User: The target is the Hpt domain-containing protein from Arcobacter sp. FWKO B.

Target sequence: MIMNKKIDFNYLADELDFEIQDVKMLFNLFITNSLEMISKLKQYAKEKKYEQLYISAHALKGSASNLLFDEIYNKAKEIEIKAQNNEEVDYTQEIQAIENIILELKKNNKTE

Starting nanobody, numbered sequentially along the chain: EVQLQASGGGLVQAGGSLRLSCAASGRLFSFYDVAWFRQAPGKEREFVTAISWNGGSTSYTDSVKGRFTISRDNAKNTVYLEMNSLKPEDTAVYYCATVLFGDRDLWGRPEYYQYWGQGTQVTVSS

Predicted complex (target, then binder):
């Protein structure tokens, strides 16, 4: 559960039925992987490569879902749907919004 | 990062059996979906089967259903592919691949996977 971009890792571990040490490691991996995915989303959106944009958004959606990051999940799902339909819309604002959420999570939840 | 080692290939007569293993490094491997792909000479790499990270879901390409079984042992960081009733058309290099938390909707897409093992050759003689 994300509350003001601050994660309650004990609650999250309990909800996922994971060891808290693993949840903290998965969070760090999610941050690293999702920032790389953001770079790909920006590139594919600029190049209008909607198949690749769909695949990358789907991957980000899945990672967010498994860690219960609902806001990221919902925004990635919107991109995924539009890209799957080859919609020629401006993806930049929504991609930037996701990146901002990821960066706030990173800032506010530094783990060892 | 995950390093994958596929093994267990070999030469077998049609109708025979083989068991492939995909052994992984890394504490977090139990959170990765794993797929097997195969590539025959002159052909595109094709999806064979996958298993979800929690073991709750599997999928098989039609040509192997009923003959192949995927399973995982997270305590050993290993995924297995049991291949029975092998046919000459199963001849290929078999690769395992993995992705963190994966989603079965994209299991068939090679570009979805983050890490790939080196292949193991399976040859089925007629």
């Amino acid at each position: 559960m994300i509350m003001n971009k601050k994660i309650d890792f004990n609650y999250l571990a309990d909800e996922l039925d994971f060891e808290i040490q693993d949840v903290k490691m998965l969070f760090n991996l999610f941050i690293t992987n999702s920032l790389e995915m953001i770079s790909k989303l920006k590139q594919y959106a600029k190049e209008k490569k909607y198949e690749q944009l769909y695949i990358s958004a789907h991957a980000l959606k899945g990672s967010a879902s498994n860690l219960l990051f609902d806001e990221i999940y919902n925004k990635a799902k919107e991109i995924e749907i539009k890209a799957q339909n080859n919609e020629e819309v401006d993806y930049t604002q929504e991609i930037q919004a996701i990146e901002n959420i990821i960066l706030e999570l990173k800032k506010n939840n530094k783990t060892e | 990062e995950v390093q994958l080692q596929a093994s267990g290939g070999g030469l077998v007569q049609a109708g025979g059996s083989l068991r492939l293993s995909c052994a992984a490094s890394g504490r977090l491997f139990s959170f990765y979906d794993v797929a097997w792909f195969r590539q025959a000479p002159g052909k595109e790499r094709e999806f064979v089967t996958a298993i979800s990270w929690n073991g709750g879901s599997t999928s098989y390409t039609d040509s192997v259903k009923g003959r192949f079984t995927i399973s995982r042992d997270n305590a050993k960081n290993t995924v297995y592919l049991e291949m029975n009733s092998l046919k000459p058309e199963d001849t290929a290099v078999y690769y395992c691949a993995t992705v963190l938390f994966g989603d079965r909707d994209l299991w068939g897409r090679p570009e979805y996977y983050q890490y790939w093992g080196q292949g193991t050759q399976v040859t089925v003689s007629s």

Model: All structures and binding outcomes here are computational predictions, and none has been measured.

User: What does Phe31→Leu do in the nanobody's CDR1?

Model: It is predicted to be severely damaging. Phe31 rests against the target's Phe18, Asp22 and Leu26, whereas the leucine variant cannot be placed reliably on the target. Leucine is also hydrophobic, so this patch probably needs the breadth of an aromatic ring.

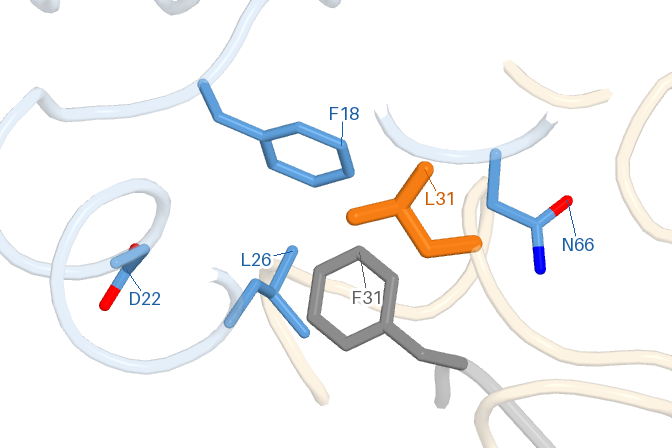
Phe31→Leu near target Phe18, Asp22 and Leu26, with the old side chain gray, the new one orange and target residues blue. Throughout, dashed lines are the polar contacts of just the one model drawn; the text follows the consensus of the predictions, so the two can differ.

User: What about Phe31→Asn with Phe101→Ser in CDR3?

Model: Predicted binding is far weaker than for the starting design. Both rings contact the target's Phe18 and Leu26, and Phe101 also reaches Asn66 and Leu67. No dependable pose emerges with small polar replacements, which plausibly leave this largely nonpolar surface uncovered.

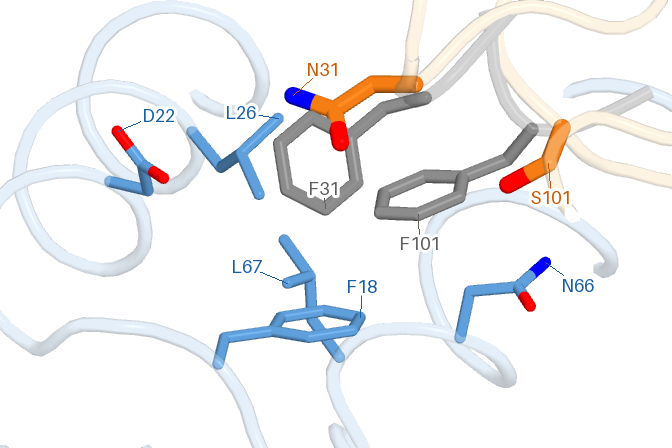
Phe31→Asn and Phe101→Ser, overlaid on the earlier design's pose, near target Phe18, Leu26 and Leu67.

User: How does Leu106→Phe in CDR3 fare?

Model: It is computed to be favorable and becomes the best design so far. Phenylalanine keeps leucine's contacts with the target's Ile55 and His58 and adds Tyr54, suggesting that the ring covers more of this surface. Elsewhere, binder Tyr112 reaches target His58 and binder Gln114 hydrogen-bonds to target Glu36, while binder Phe31 leaves target Asp22.

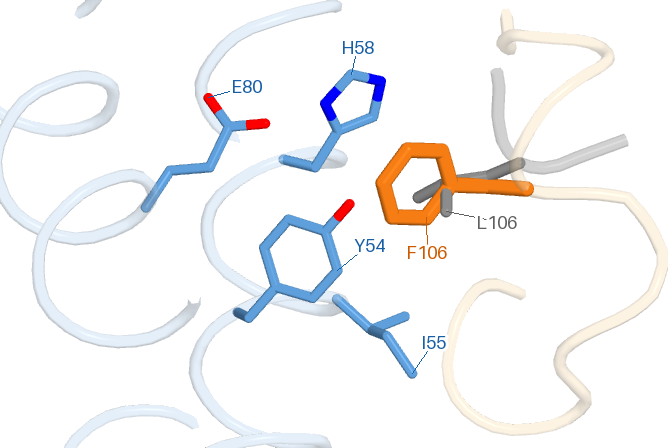
Leu106→Phe beside target Tyr54, Ile55 and His58.

User: With Phe106 in place, what happens with Phe101→Tyr?

Model: This variant is a much poorer predicted binder. Phe101 now sits among the target's Leu26, Ser63, Asn66 and Leu67, but tyrosine retains only Asn66. Binder Val2 picks up target Leu29, and binder Gln114 loses its hydrogen bond. The added hydroxyl may be too bulky or too polar to lodge beside the leucines.

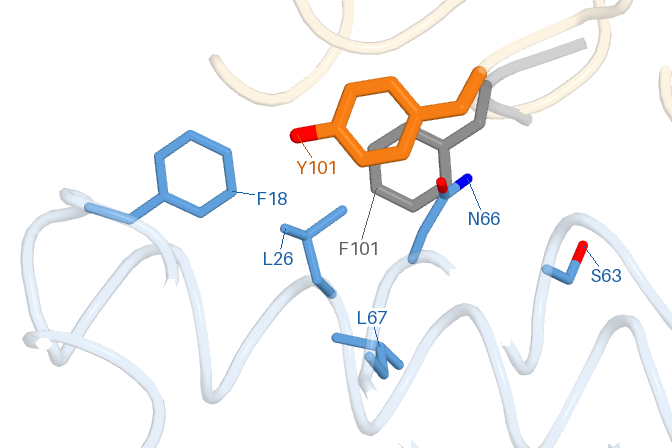
Phe101→Tyr among target Leu26, Ser63, Asn66 and Leu67.

User: And Trp53→Leu in CDR2, paired with Phe101→Gln?

Model: The pair underperforms badly in silico. Trp53 lies against the target's Phe18 and Phe101 against its Leu26 and Leu67; after the substitutions, the binding arrangement is uncertain. A polar amide seems ill suited to those leucines, though the two effects cannot be separated.

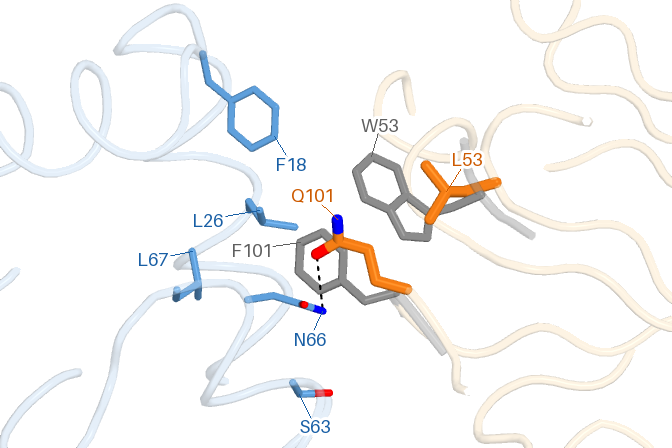
Trp53→Leu and Phe101→Gln near target Phe18, Leu26 and Leu67.

User: What is the effect of Tyr112→Asp in CDR3?

Model: Predicted binding becomes much weaker. Tyr112 spans the helical target residues Ile55, His58 and Ala59, and the aspartate variant has no well-defined pose. A short, charged side chain probably cannot replace a ring over this fairly hydrophobic stretch.

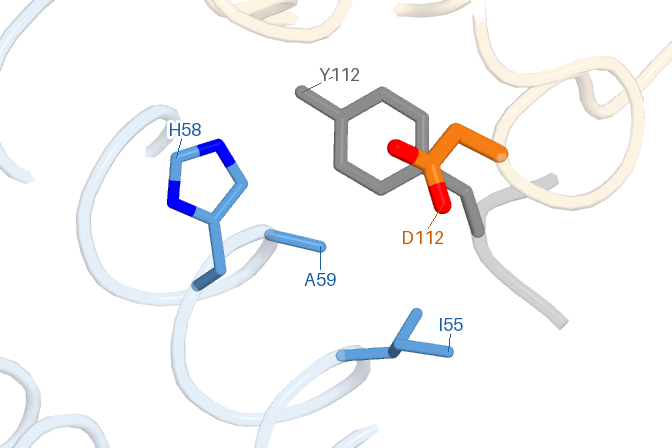
Tyr112→Asp next to target Ile55, His58 and Ala59.

User: How about Tyr32→Val in CDR1?

Model: It is predicted to be tolerated, about level with the best design so far, and is not kept. Tyrosine touches the target's Leu29, while valine makes no consistent contact, so that interaction appears dispensable.

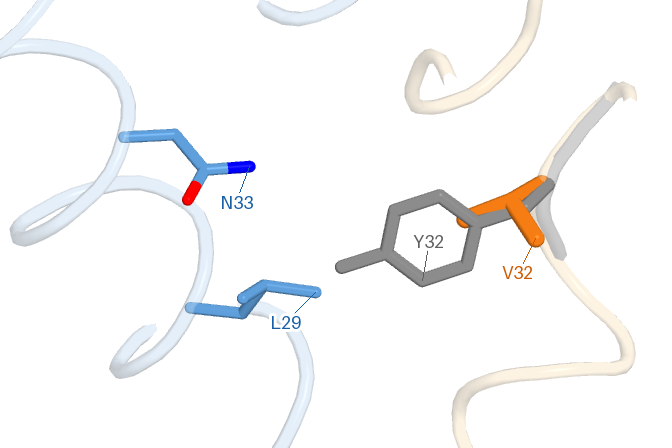
Tyr32→Val near target Leu29 and Asn33.

User: What does Phe106→Ser do?

Model: It is computed to be strongly unfavorable. The ring covers the target's Tyr54, Ile55 and His58, and with serine the complex is no longer modelled with confidence. Serine likely offers too little nonpolar surface here.

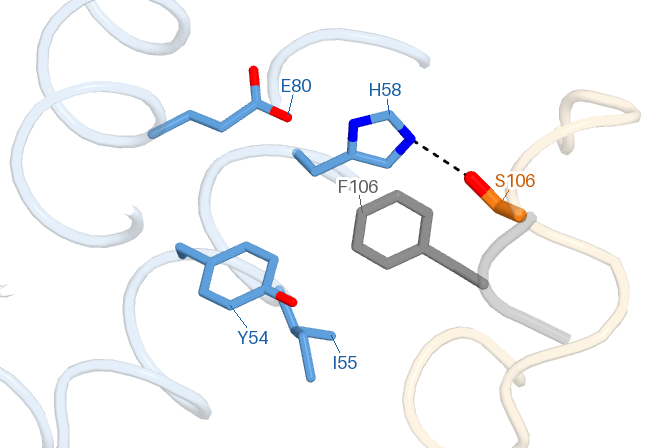
Phe106→Ser beside target Tyr54, Ile55 and His58.

User: And Tyr115→Lys, at the end of CDR3?

Model: Predicted binding is essentially unchanged, so Tyr115 stays. Tyrosine touches and hydrogen-bonds to the target's Asn33, whereas lysine forms a salt bridge with its Glu36. Meanwhile, binder Gln114 gives up its hydrogen bond to that glutamate and meets target Met37. These exchanges seem to cancel out.

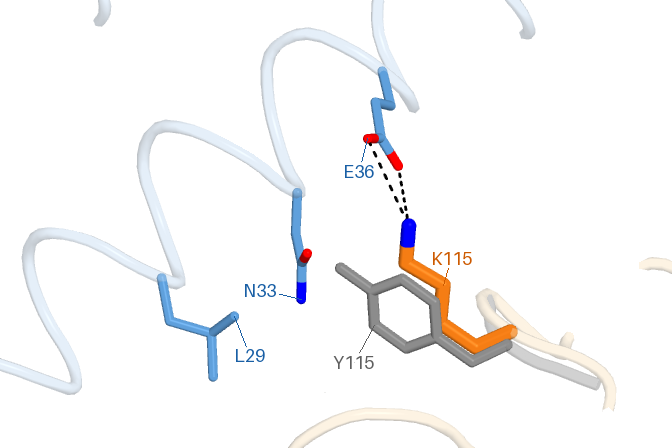
Tyr115→Lys near target Asn33 and Glu36.

User: What comes of Phe101→Ala with Arg109→Lys, both in CDR3?

Model: Together they are predicted to be very damaging, and no trustworthy pose results. Arg109 forms a salt bridge with the target's Glu51 and leans on its Ile55. Lysine preserves the charge, while alanine removes the ring that meets target Leu26 and Leu67, making alanine the likelier cause, though it is not tried alone.

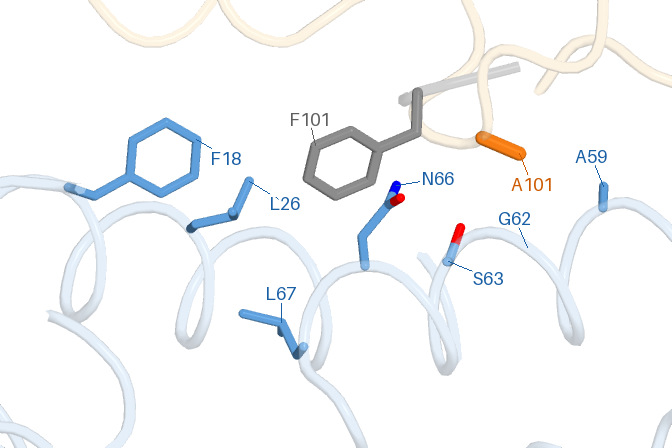
Phe101→Ala near target Leu26, Ser63, Asn66 and Leu67.

User: How does Phe106→Leu with Tyr112→Trp compare?

Model: It is a far poorer predicted binder. Both original rings touch the target's Ile55 and His58, and the variant's placement is unresolved. Leucine supports a pose in the starting design, so tryptophan may be too large here, although reverting to leucine probably costs something too.

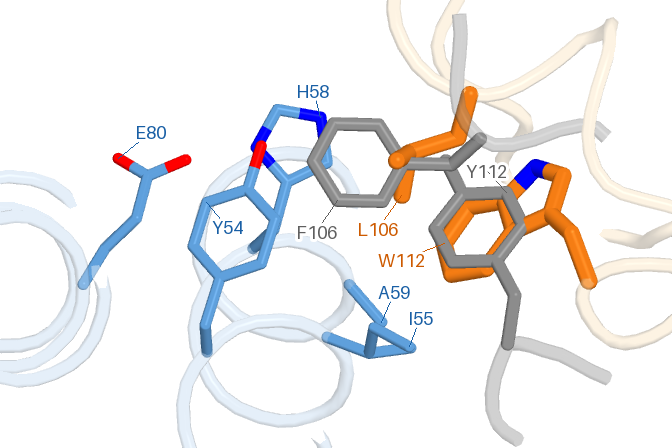
Phe106→Leu and Tyr112→Trp around target Tyr54, Ile55, His58 and Ala59.

User: What about Asp103→Gln in CDR3?

Model: Predicted binding is weaker. Aspartate both touches and hydrogen-bonds to the target's His58, while glutamine keeps the contact without the bond. The short carboxylate appears better placed to accept a hydrogen bond from histidine than the longer, neutral amide.

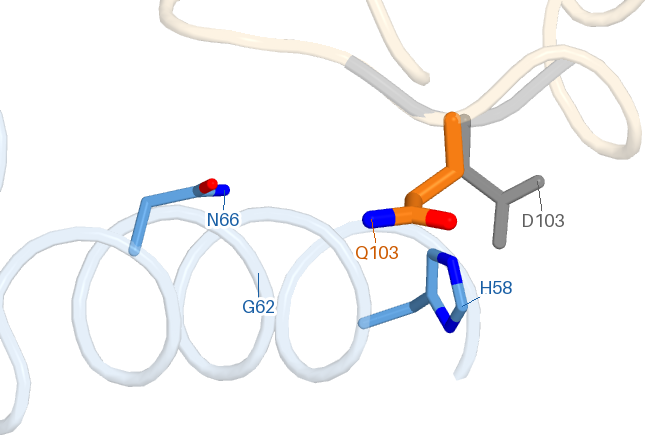
Asp103→Gln beside target His58.

User: And Phe106→Thr combined with Glu111→Phe in CDR3?

Model: This combination underperforms by a wide margin in silico. Phe106 covers the target's Tyr54, Ile55 and His58, and Glu111 lies along its Gln52 and Ile55; the variant finds no reliable fit. Threonine may share serine's shortage of nonpolar surface, but the new ring at 111 could also contribute.

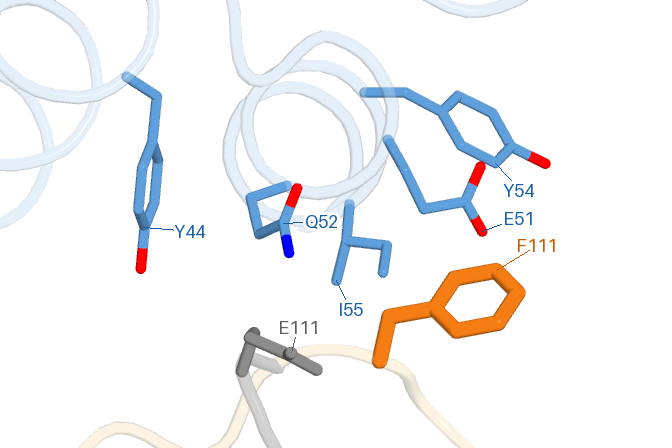
Glu111→Phe, superimposed on the earlier design's pose, near target Gln52 and Ile55.

User: What happens when Arg27→Lys in CDR1 accompanies Phe101→Tyr?

Model: The result is computed to be highly unfavorable. Arginine rests on the target's Met25, which lysine only grazes. Tyr101 holds target Leu26 and Asn66 but loses Ser63 and Leu67. The tyrosine alone already carries a large predicted penalty, so this says little about lysine.

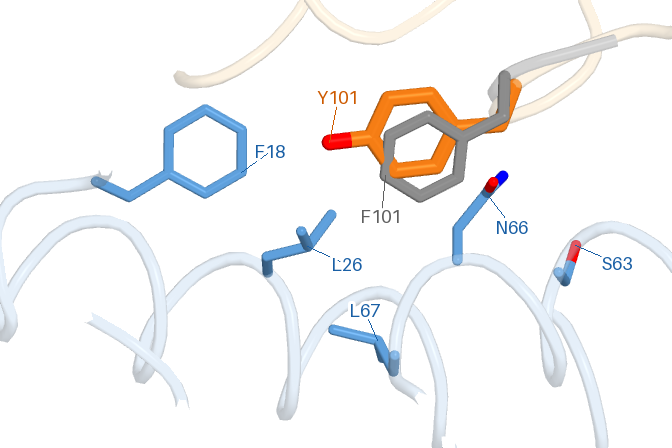
Phe101→Tyr near target Leu26, Ser63, Asn66 and Leu67.

User: How does Phe101→Asp with Tyr112→Phe fare?

Model: Predicted binding is far weaker, with no convincing pose. Phe112 keeps a ring that could cover the target's Ile55, His58 and Ala59, but Asp101 puts a charge where phenylalanine meets target Leu26 and Leu67. That charge is the more plausible problem, though neither substitution is isolated.

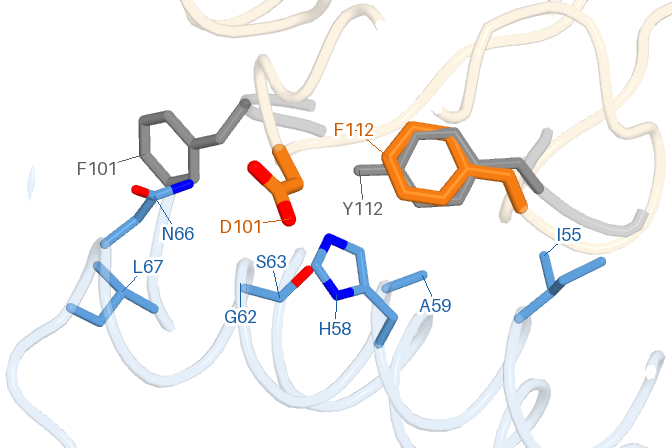
Phe101→Asp and Tyr112→Phe near target Ile55, His58, Asn66 and Leu67.

User: What about Arg109→Tyr together with Tyr112→Asn?

Model: This is a poorer predicted binder. Tyr109 keeps the contact with target Ile55 but lacks arginine's salt bridge to Glu51. Asn112 merely brushes target Ile55 and Ala59, losing His58, while binder Gln114 gains target Met37. Either the missing salt bridge or the thinner coverage at 112 could account for the decline.

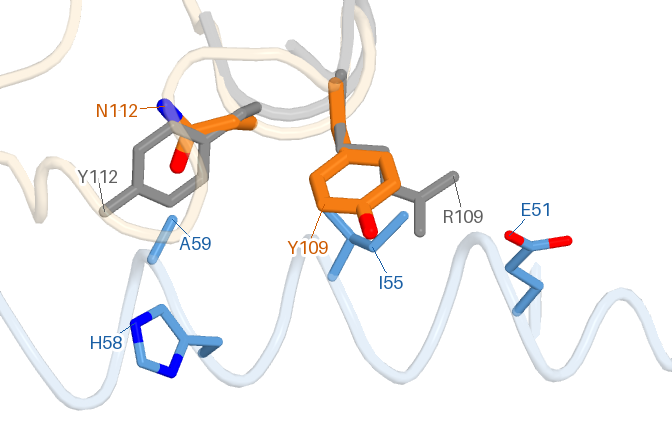
Arg109→Tyr and Tyr112→Asn near target Glu51, Ile55, His58 and Ala59.

User: And Trp53→Ile with Phe106→Met?

Model: The variant underperforms in silico. Isoleucine loses tryptophan's contact with the target's Phe18 and finds no lasting replacement. Methionine still reaches target Tyr54 and His58, but not Ile55. Both reduce hydrophobic contact, and their shares of the effect are unknown.

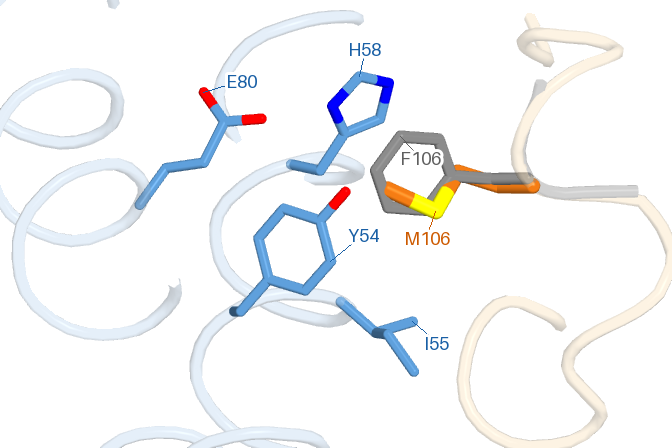
Phe106→Met beside target Tyr54, Ile55 and His58.

User: What does Trp53→Arg with Arg109→Tyr do?

Model: Predicted binding is much stronger, making this the best design so far. Arg53 has no persistent target contact in place of tryptophan's with Phe18, and Tyr109 stays on target Ile55 without the Glu51 salt bridge. Binder Gln114 trades its hydrogen bond to target Glu36 for contact with Met37.

These contacts do not explain the gain, and neither substitution can be credited alone. The result does suggest that Asn112 was the liability in the earlier Tyr109 variant.

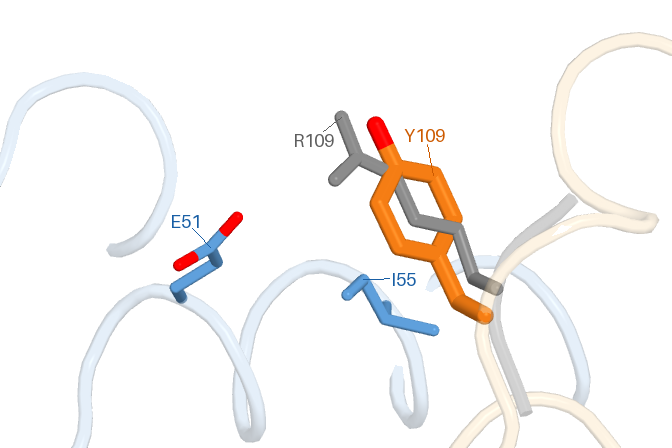
Arg109→Tyr near target Glu51 and Ile55.

User: With Arg53 and Tyr109 carried forward, how does Tyr32→Phe with Phe106→Ile fare?

Model: The pair is predicted to be advantageous and is kept. Tyr32 skims the target's Leu29 and Asn33, and Phe32 skims only Leu29. Ile106 meets target Ala59 in place of Tyr54, Ile55 and His58.

Elsewhere, binder Arg53 gains a hydrogen bond to target Asn66, binder Phe31 regains target Asp22, and binder Leu100 reaches target Leu26. Binder Glu111 leaves target Gln52, and binder Tyr112 leaves target His58 and Ala59. The gain may reflect a resettling of the interface, with neither substitution isolated.

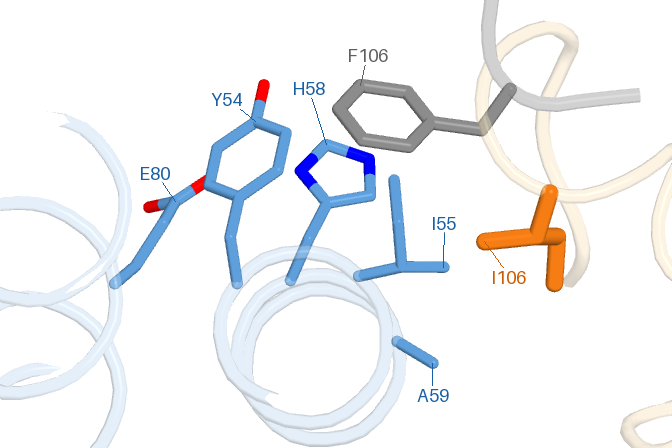
Phe106→Ile near target Tyr54, Ile55, His58 and Ala59.

User: Which design is best overall?

Model: That variant, which differs from the start by Tyr32→Phe, Trp53→Arg, Leu106→Ile and Arg109→Tyr. It is a far better predicted binder than the starting nanobody, with a confidently modelled interface.

Its sequence is: EVQLQASGGGLVQAGGSLRLSCAASGRLFSFFDVAWFRQAPGKEREFVTAISRNGGSTSYTDSVKGRFTISRDNAKNTVYLEMNSLKPEDTAVYYCATVLFGDRDIWGYPEYYQYWGQGTQVTVSS

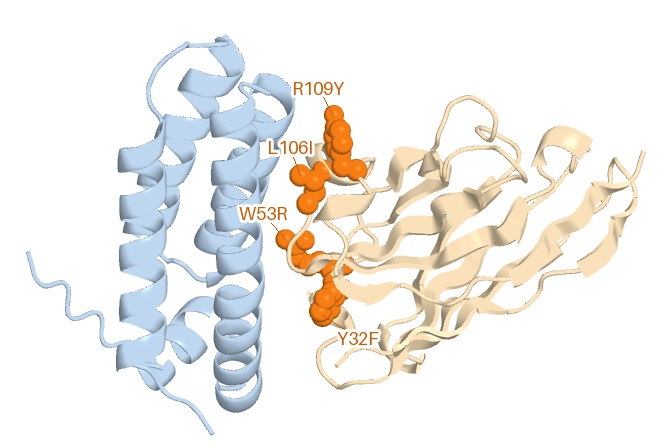
The whole final complex, with the target pale blue, the binder pale orange and side chains that differ from the start as orange spheres.

User: What does this target want from a binder?

Model: The predictions favor hydrophobic coverage of two regions. At the first, binder Phe31 covers target Phe18 and Leu26, while binder Phe101 meets target Leu26, Asn66 and Leu67. Both appear to need phenylalanine, since even leucine at 31 or tyrosine at 101 is predicted to be very damaging. Binder Leu28 and Leu100 add contact around target Leu26, and binder Arg27 forms a salt bridge with target Asp22.

The second region runs from target Ile55 to Ala59. It favors a hydrophobic side chain at binder position 106, either phenylalanine or, in the final context, isoleucine. It also favors tyrosine at 112, which in the final model touches target Met37, Lys40 and Ile55 and hydrogen-bonds to Ser56. Binder Asp103 supplies a useful hydrogen bond to target His58.

Arg53 and Tyr109 are favored as a pair, so the salt bridge to target Glu51 seems expendable, and binder positions 32 and 115 allow some variation. The predictions argue against replacing either Phe31 or Phe101, giving up the aspartate at 103, or putting small polar side chains at 106 or 112.